# Side-chain swaps in a nanobody against a P-II protein

The target was a nitrogen regulatory protein of the P-II family from Bacteroidota, possibly a single domain of it: MQMIYCTCNVSVLESLLKIIEENKIRAYQVIDQVTAKNKLGAPRFNDPVWPGYNSAVLLQVKDAEKVDRLAKEIKAFNQNAFNESELVTFCSWNLNHYFFD

The starting binder was a 121-residue nanobody: QVQLQESGGGVVGPGGSLRLACAFSGRTFSSYVIAWFRQTPGEERDFVAAIYWSNGFTSYGDFVEGRFTITRDNAKNTVNLQMNFLKPEDTADYYCAAKPSYFTSGRKHYWGQGTQVTVSS

Modelled complex:
Amino acid sequence: MQMIYCTCNVSVLESLLKIIEENKIRAYQVIDQVTAKNKLGAPRFNDPVWPGYNSAVLLQVKDAEKVDRLAKEIKAFNQNAFNESELVTFCSWNLNHYFFD
Amino acid sequence: QVQLQESGGGVVGPGGSLRLACAFSGRTFSSYVIAWFRQTPGEERDFVAAIYWSNGFTSYGDFVEGRFTITRDNAKNTVNLQMNFLKPEDTADYYCAAKPSYFTSGRKHYWGQGTQVTVSS
Repeated sequence: MQMIYCTCNVSVLESLLKIIEENKIRAYQVIDQVTAKNKLGAPRFNDPVWPGYNSAVLLQVKDAEKVDRLAKEIKAFNQNAFNESELVTFCSWNLNHYFFD
Repeated sequence: QVQLQESGGGVVGPGGSLRLACAFSGRTFSSYVIAWFRQTPGEERDFVAAIYWSNGFTSYGDFVEGRFTITRDNAKNTVNLQMNFLKPEDTADYYCAAKPSYFTSGRKHYWGQGTQVTVSS
């Protein structure tokens, strides 16, 4: 069981969610607005100098094949970007405990 | 087959305005990201602006500094770049580009032939 954490600019969120759904991952949580700074692209601090937000998506995925496939597709999505604001950050880690409510 | 056609380039004085248009033939823009790039001779293409057709979100290159606005026109299947407060540094060939926003729609970048913008004193 892995937790996946993705961040992206709000403009990319719809595309990211589409990729997630096409990989048959139907359980995830969206954090609509996140202030962020990354190595590439403009910061998003929601202020006059660095306007706007990123979004975050949290996924809990049991199937390691789905995690690997999603990671590969997001890497390819980033390789197809027009500009650095389209880049998706992806990270994952193992979960010790997971259960539904 | 996808083709992009730019229009609206020309010559303008400093502080002037121009409106570029990009028409997409063969398909609608519905699942595409449409962008403007610019290029001066001997340099790489610079990102100017992009719009996601489906949700209308936009992004701009740093040098734009609020002077340009990218918009979409669903009825005409066009994307427009309104350029205000033009500077001599904005002189370049302006290219429209498009790519699918999802892998199921492909990964190919499409490019127009470009339109020249000249800002001269």

Residues are numbered sequentially along each chain, without an antibody numbering scheme. All structures and outcomes described here were computed, and no affinity was measured.

In the starting model, target F82 lay against binder V33, A35, F37, A97, K99 and H109. The nanobody's CDR2 loop met target V10, S11, E14 and E86, while CDR3 reached the helical residues S15, K18, E73, A76, N80 and E86.

## 1. Candidate F57S/S101I/R107T

In the presence of F57S/S101I/R107T, predicted binding was diminished, and the complex could no longer be modelled reliably. In the binder, F57 had packed against target V10 and S11, the S101 backbone had hydrogen-bonded to target S15, and R107 had only grazed the target. Replacing a ring with serine plausibly cost packing, although the three swaps could not be separated.

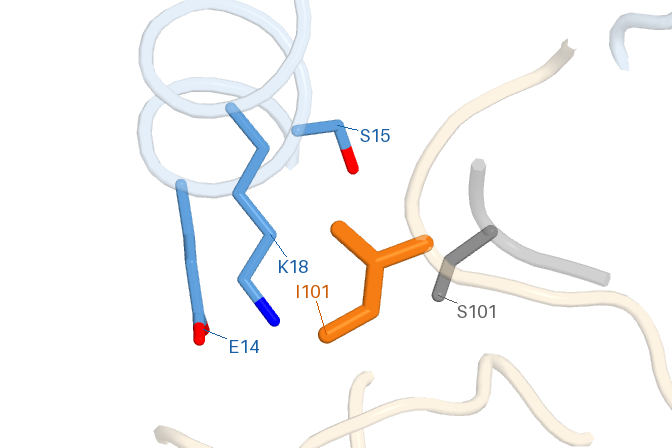
S101I near target E14, S15 and K18, with the old side chain gray, the new one orange and target residues blue. The close-ups each come from a single predicted structure, whose polar contacts are dashed; only those that persist from model to model count as bonds in the text.

## 2. Candidate S54A/F57L/T104S

Relative to the best design so far, S54A/F57L/T104S weakened the predicted association and left the binder's placement uncertain. Alanine lacked the hydroxyl that S54 had offered target E14, and leucine lacked the flat face that F57 had laid on target V10 and S11. Either could have mattered; T104 had made no persistent contact.

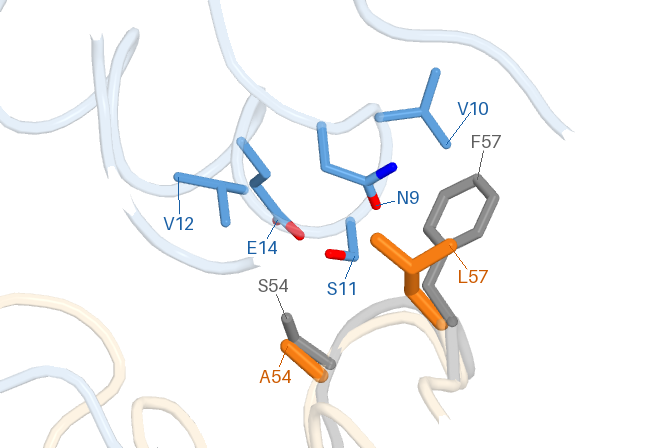
F57L and S54A, overlaid on the earlier pose, near target V10, S11 and E14.

## 3. Candidate A35L/N55L/Y102F

With A35L/N55L/Y102F, the nanobody was predicted to bind more loosely, and no dependable arrangement emerged. A35, in CDR1, had lain against target F82, where leucine may have been too bulky. The other swaps removed polar groups from N55, which had hydrogen-bonded to target E14 and the S11 backbone, and from Y102, which had rested on target S15 and K18.

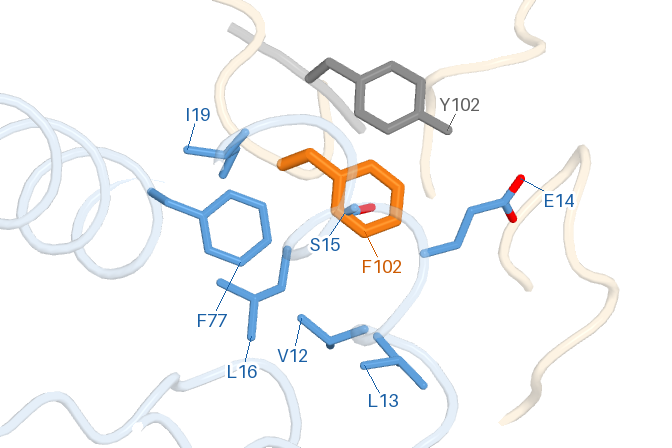
Y102F, overlaid on the earlier pose, near target E14, S15 and I19.

## 4. Candidate R107L/H109E

Taken as a pair, R107L/H109E appeared to disfavor binding in the model, which yielded no trustworthy complex. Binder H109 had packed on target F82 and hydrogen-bonded to N80, including its backbone. Glutamate would ordinarily be a poor partner for an aromatic face or a backbone carbonyl. R107 had only brushed target A76 and N80, but its loss also made CDR3 less positive.

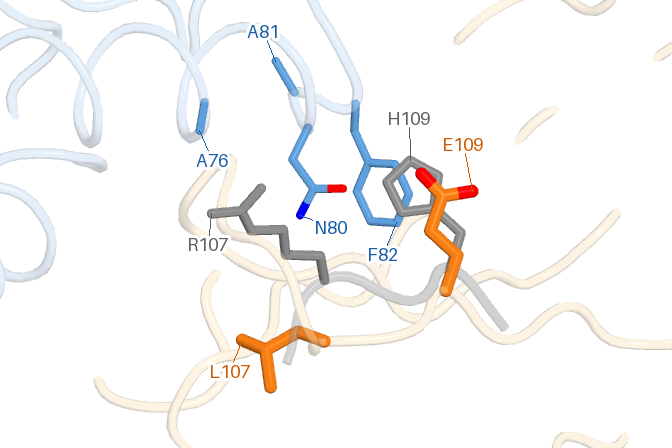
H109E and R107L, overlaid on the earlier pose, near target A76, N80 and F82.

## 5. Candidate V33F/S59Y/K99F

With V33F/S59Y/K99F present, predicted binding declined and the docking became uncertain. Binder K99 had packed on target F82, hydrogen-bonded to the N80 backbone and formed a salt bridge with E86. Phenylalanine could supply neither polar interaction, and a second new ring at 33 may have crowded F82. S59 had made only marginal contact with target N83 and S85.

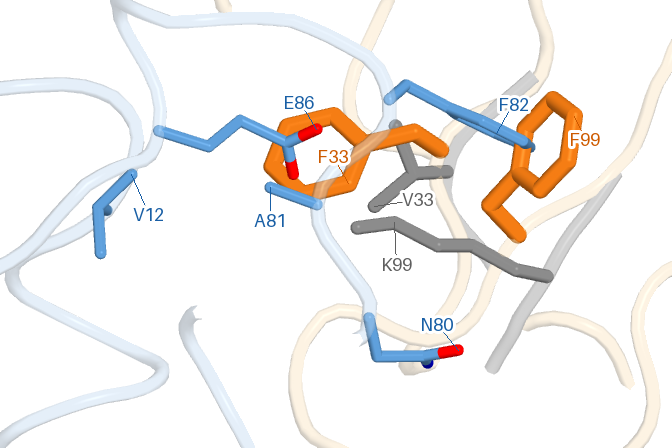
K99F and V33F, overlaid on the earlier pose, near target N80, F82 and E86.

## 6. Candidate S59R/K99R/H109K

Compared with the best design so far, S59R/K99R/H109K weakened the modelled association, leaving no credible binding mode. Arginine preserved the charge at binder position 99, but its broader tip may not have fitted between target N80 and E86. The candidate also enlarged S59 and replaced the H109 ring beside target F82, so the cause remained open.

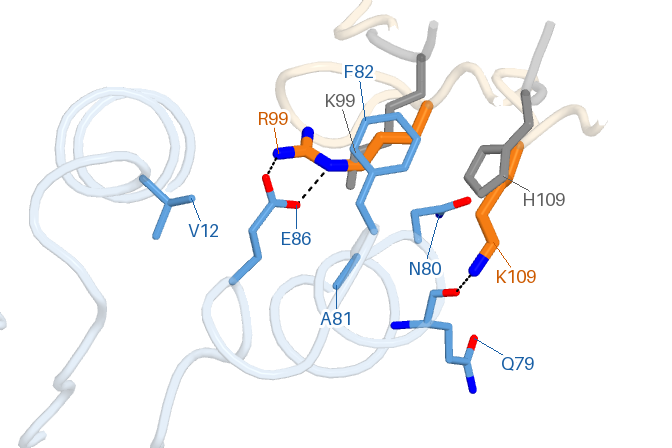
K99R and H109K near target N80, F82 and E86.

## 7. Candidate A50P

The A50P nanobody was predicted to bind more loosely and could not be placed with confidence. Binder A50 had scarcely touched target N83, so lost contact explained little. Proline removes a backbone hydrogen-bond donor and restricts the chain, and it may have distorted the strand leading into CDR2.

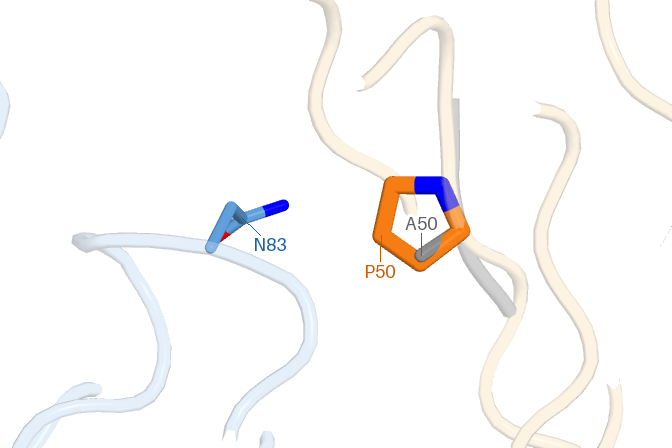
A50P beside target N83.

## 8. Candidate Y52D/S54G/F57Y

Taken together, these CDR2 swaps, Y52D/S54G/F57Y, were predicted to disfavor binding, and the complex was poorly defined. Y52 had packed on target S11 and E86 and hydrogen-bonded to the latter. Aspartate removed that ring and brought negative charge toward an acidic residue, a plausible liability. Glycine gave up the S54 bond to target E14, whereas tyrosine retained a ring at 57.

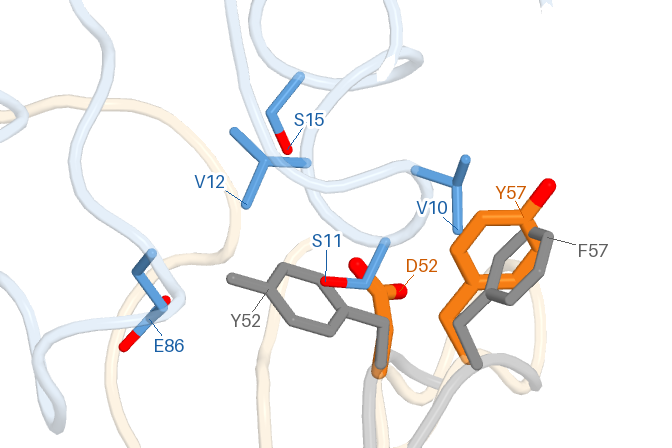
F57Y and Y52D, overlaid on the earlier pose, near target V10, S11 and E86.

## 9. Candidate N55K/Y102L/H109W

In the presence of N55K/Y102L/H109W, computed binding was reduced, with no settled geometry. Leucine offered less surface than binder Y102 had presented to target S15 and K18, and tryptophan may have been too wide beside target N80 and F82. Lysine could in principle have paired with target E14, a partner of N55, but no benefit was evident.

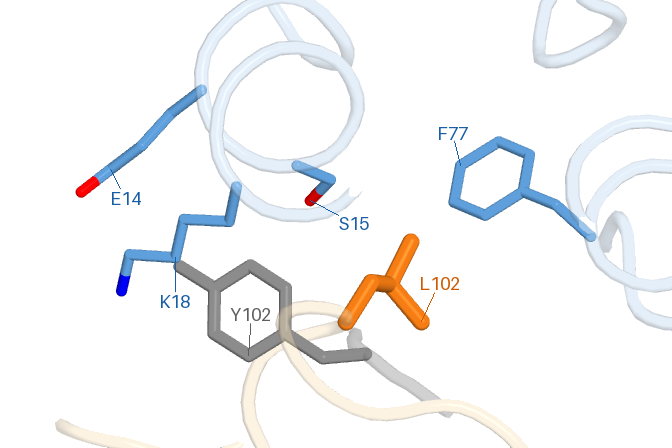
Y102L near target E14, S15, K18 and F77.

## 10. Candidate F57Y/F103Y

Against the best design so far, F57Y/F103Y weakened the predicted association, and the binder's position became unreliable. Each swap merely added a hydroxyl to a contacting ring: F57 had lain on target V10 and S11, and F103 on target E73 and A76. Burying an unpaired hydroxyl can be costly, but the contacts did not show whether this had happened.

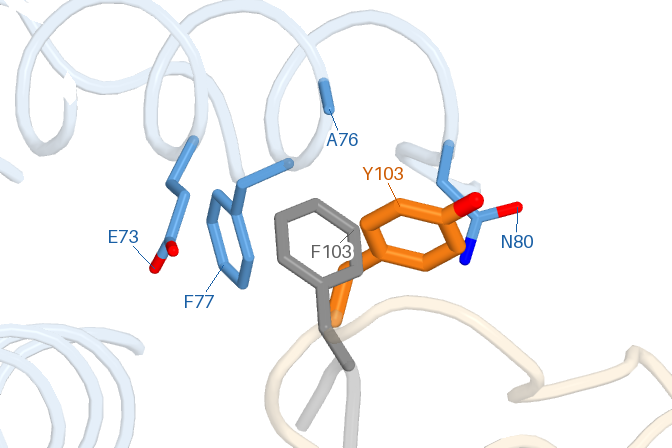
F103Y near target E73, A76, F77 and N80.

## 11. Candidate Y102Q/R107T/H109Y

Carrying Y102Q/R107T/H109Y, the nanobody was expected to bind more loosely, and no convincing complex formed in the model. Glutamine removed the ring that had met target S15 and K18, while tyrosine placed a longer ring beside target N80 and F82. Either might have disturbed CDR3 packing, and a contribution from the peripheral R107 could not be excluded. The starting design remained the best so far.

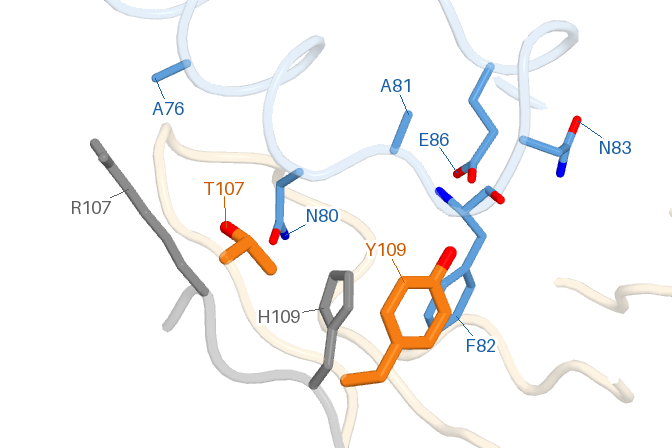
H109Y and R107T, overlaid on the earlier pose, near target A76, N80 and F82.

## 12. Candidate W53T/F57Y/S101F

As a set, W53T/F57Y/S101F was predicted to favor binding, and all three swaps were carried forward. Binder F101 kept the backbone hydrogen bond to target S15 and added packing on E14, S15 and K18. A broad ring can cover the aliphatic stems of such charged residues, which may explain the gain, although no swap was isolated.

Y57 packed on target V10 and S11 as phenylalanine had, and position 53 made no lasting contact before or after. The acceptance of F57Y here suggested that its companion swaps had been the difficulty in candidates 8 and 10.

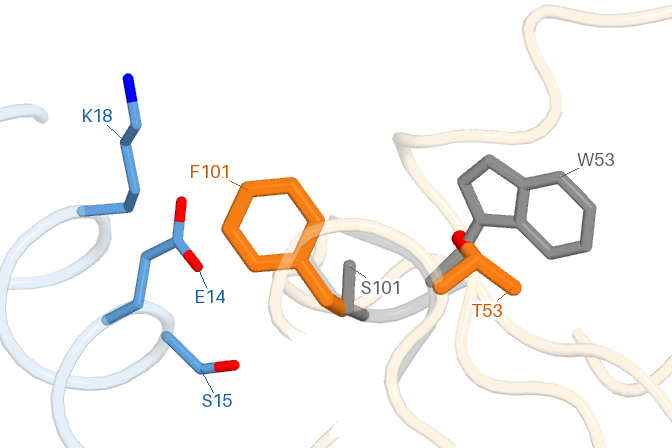
S101F and W53T, with target E14, S15 and K18.

## 13. Candidate Y57R

In the presence of Y57R, predicted binding was diminished, and Y57 was retained. Arginine still packed on target V10 and S11, so the contact partners alone did not explain the decline. A flexible, charged chain probably covered this small uncharged patch less well than a rigid ring.

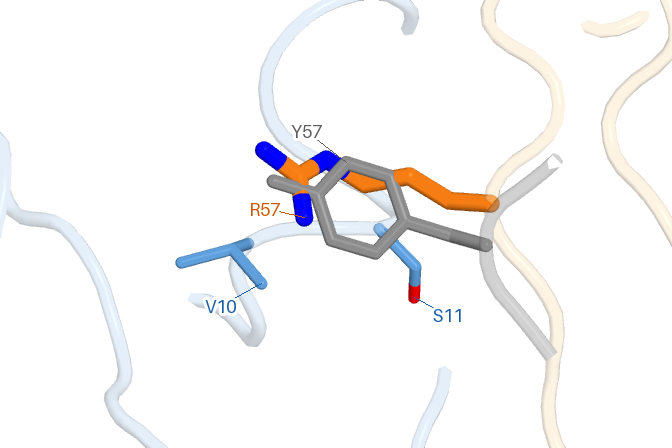
Y57R against target V10 and S11.

## 14. Candidate Y52T/S54G/F101D

Relative to the best design so far, Y52T/S54G/F101D greatly weakened the predicted association and left no reliable placement. Threonine was probably too short to reproduce the Y52 hydrogen bond to target E86, and glycine could not replace the S54 hydroxyl at target E14. Aspartate exchanged the broad packing of F101 for a negative charge near that same glutamate. These losses may have compounded one another.

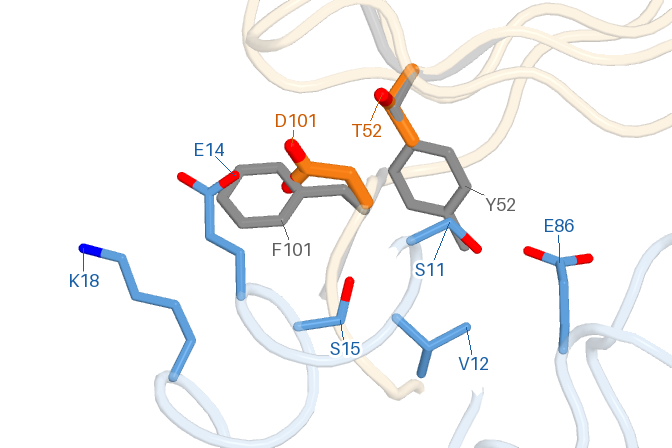
F101D and Y52T, overlaid on the earlier pose, near target S11, E14, K18 and E86.

## 15. Candidate P100H

With P100H, the nanobody was predicted to bind far more tightly, and the swap was kept. Neither proline nor histidine at this CDR3 position touched the target persistently. Further along the loop, T104 gained packing on target F77, while F103 lost contact with A76 and F77. Direct contacts could not account for the size of the gain; removing proline may have let the loop settle more favorably.

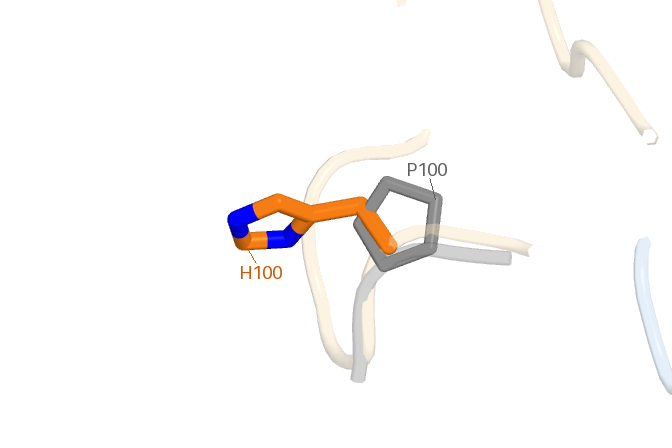
P100H, with no target residue close enough to be drawn.

## 16. Candidate N55G/H109K

Taken together, N55G/H109K appeared to favor binding in the model, and both swaps were retained. G55 gave up the hydrogen bond to target E14, while K109 kept packing on target N80 and F82 but lost the histidine's hydrogen bonds. Elsewhere in the binder, T53 gained a hydrogen bond to E14, Y52 gained one to N83, and S59 switched from N83 to S85.

Glycine may have allowed CDR2 to readjust, although neither swap could be credited alone. The result also showed that H109K, present in candidate 6, could be accommodated in a different setting.

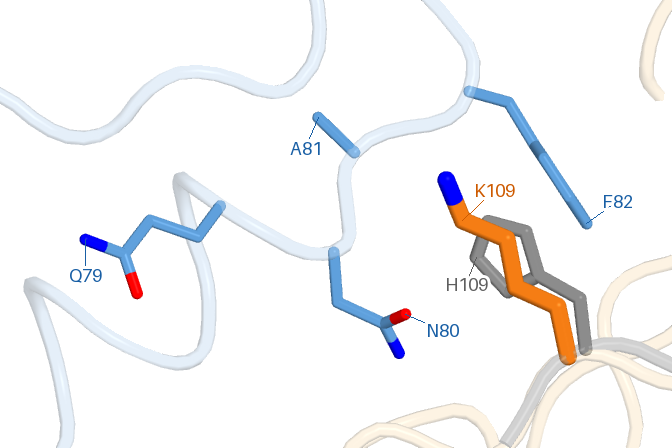
H109K near target Q79, N80, A81 and F82.

## The final design and what the target favors

The best design overall carried W53T/N55G/F57Y/P100H/S101F/H109K. Its interface was modelled with confidence, and its predicted binding was far better than at the start.

Final sequence: QVQLQESGGGVVGPGGSLRLACAFSGRTFSSYVIAWFRQTPGEERDFVAAIYTSGGYTSYGDFVEGRFTITRDNAKNTVNLQMNFLKPEDTADYYCAAKHFYFTSGRKKYWGQGTQVTVSS

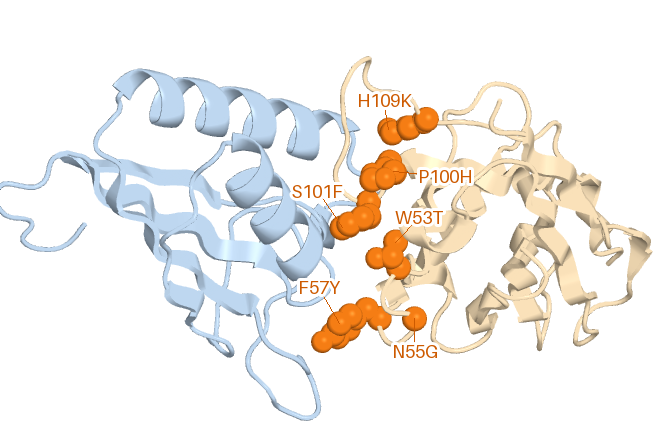
The final complex, with the target pale blue, the binder pale orange and side chains that differ from the start as orange spheres.

The predictions favored enclosing target F82 with binder V33, A35, F37, F47, A97, K99 and K109. Lysine suited position 99, where its stem packed on F82 and its tip reached target E86 and the N80 backbone. In CDR2, they favored Y52 for packing and hydrogen bonding at target E86, an aromatic ring at 57 over V10 and S11, and small hydroxyl residues at 53 and 59 toward E14 and S85. In CDR3, the rings of F101 and Y102 covered the target helix from E14 to E22, and T104 met A76 and F77. Histidine at 100 and glycine at 55 made no steady contact and may have helped through loop shape.

The clearest features to avoid, each tested alone, were proline at 50 or 100 and arginine at 57. More tentatively, because these swaps came in groups, the predictions disfavored extra bulk around target F82, replacement of K99, loss of the rings at 52 and 102, and acidic side chains at 52, 101 or 109.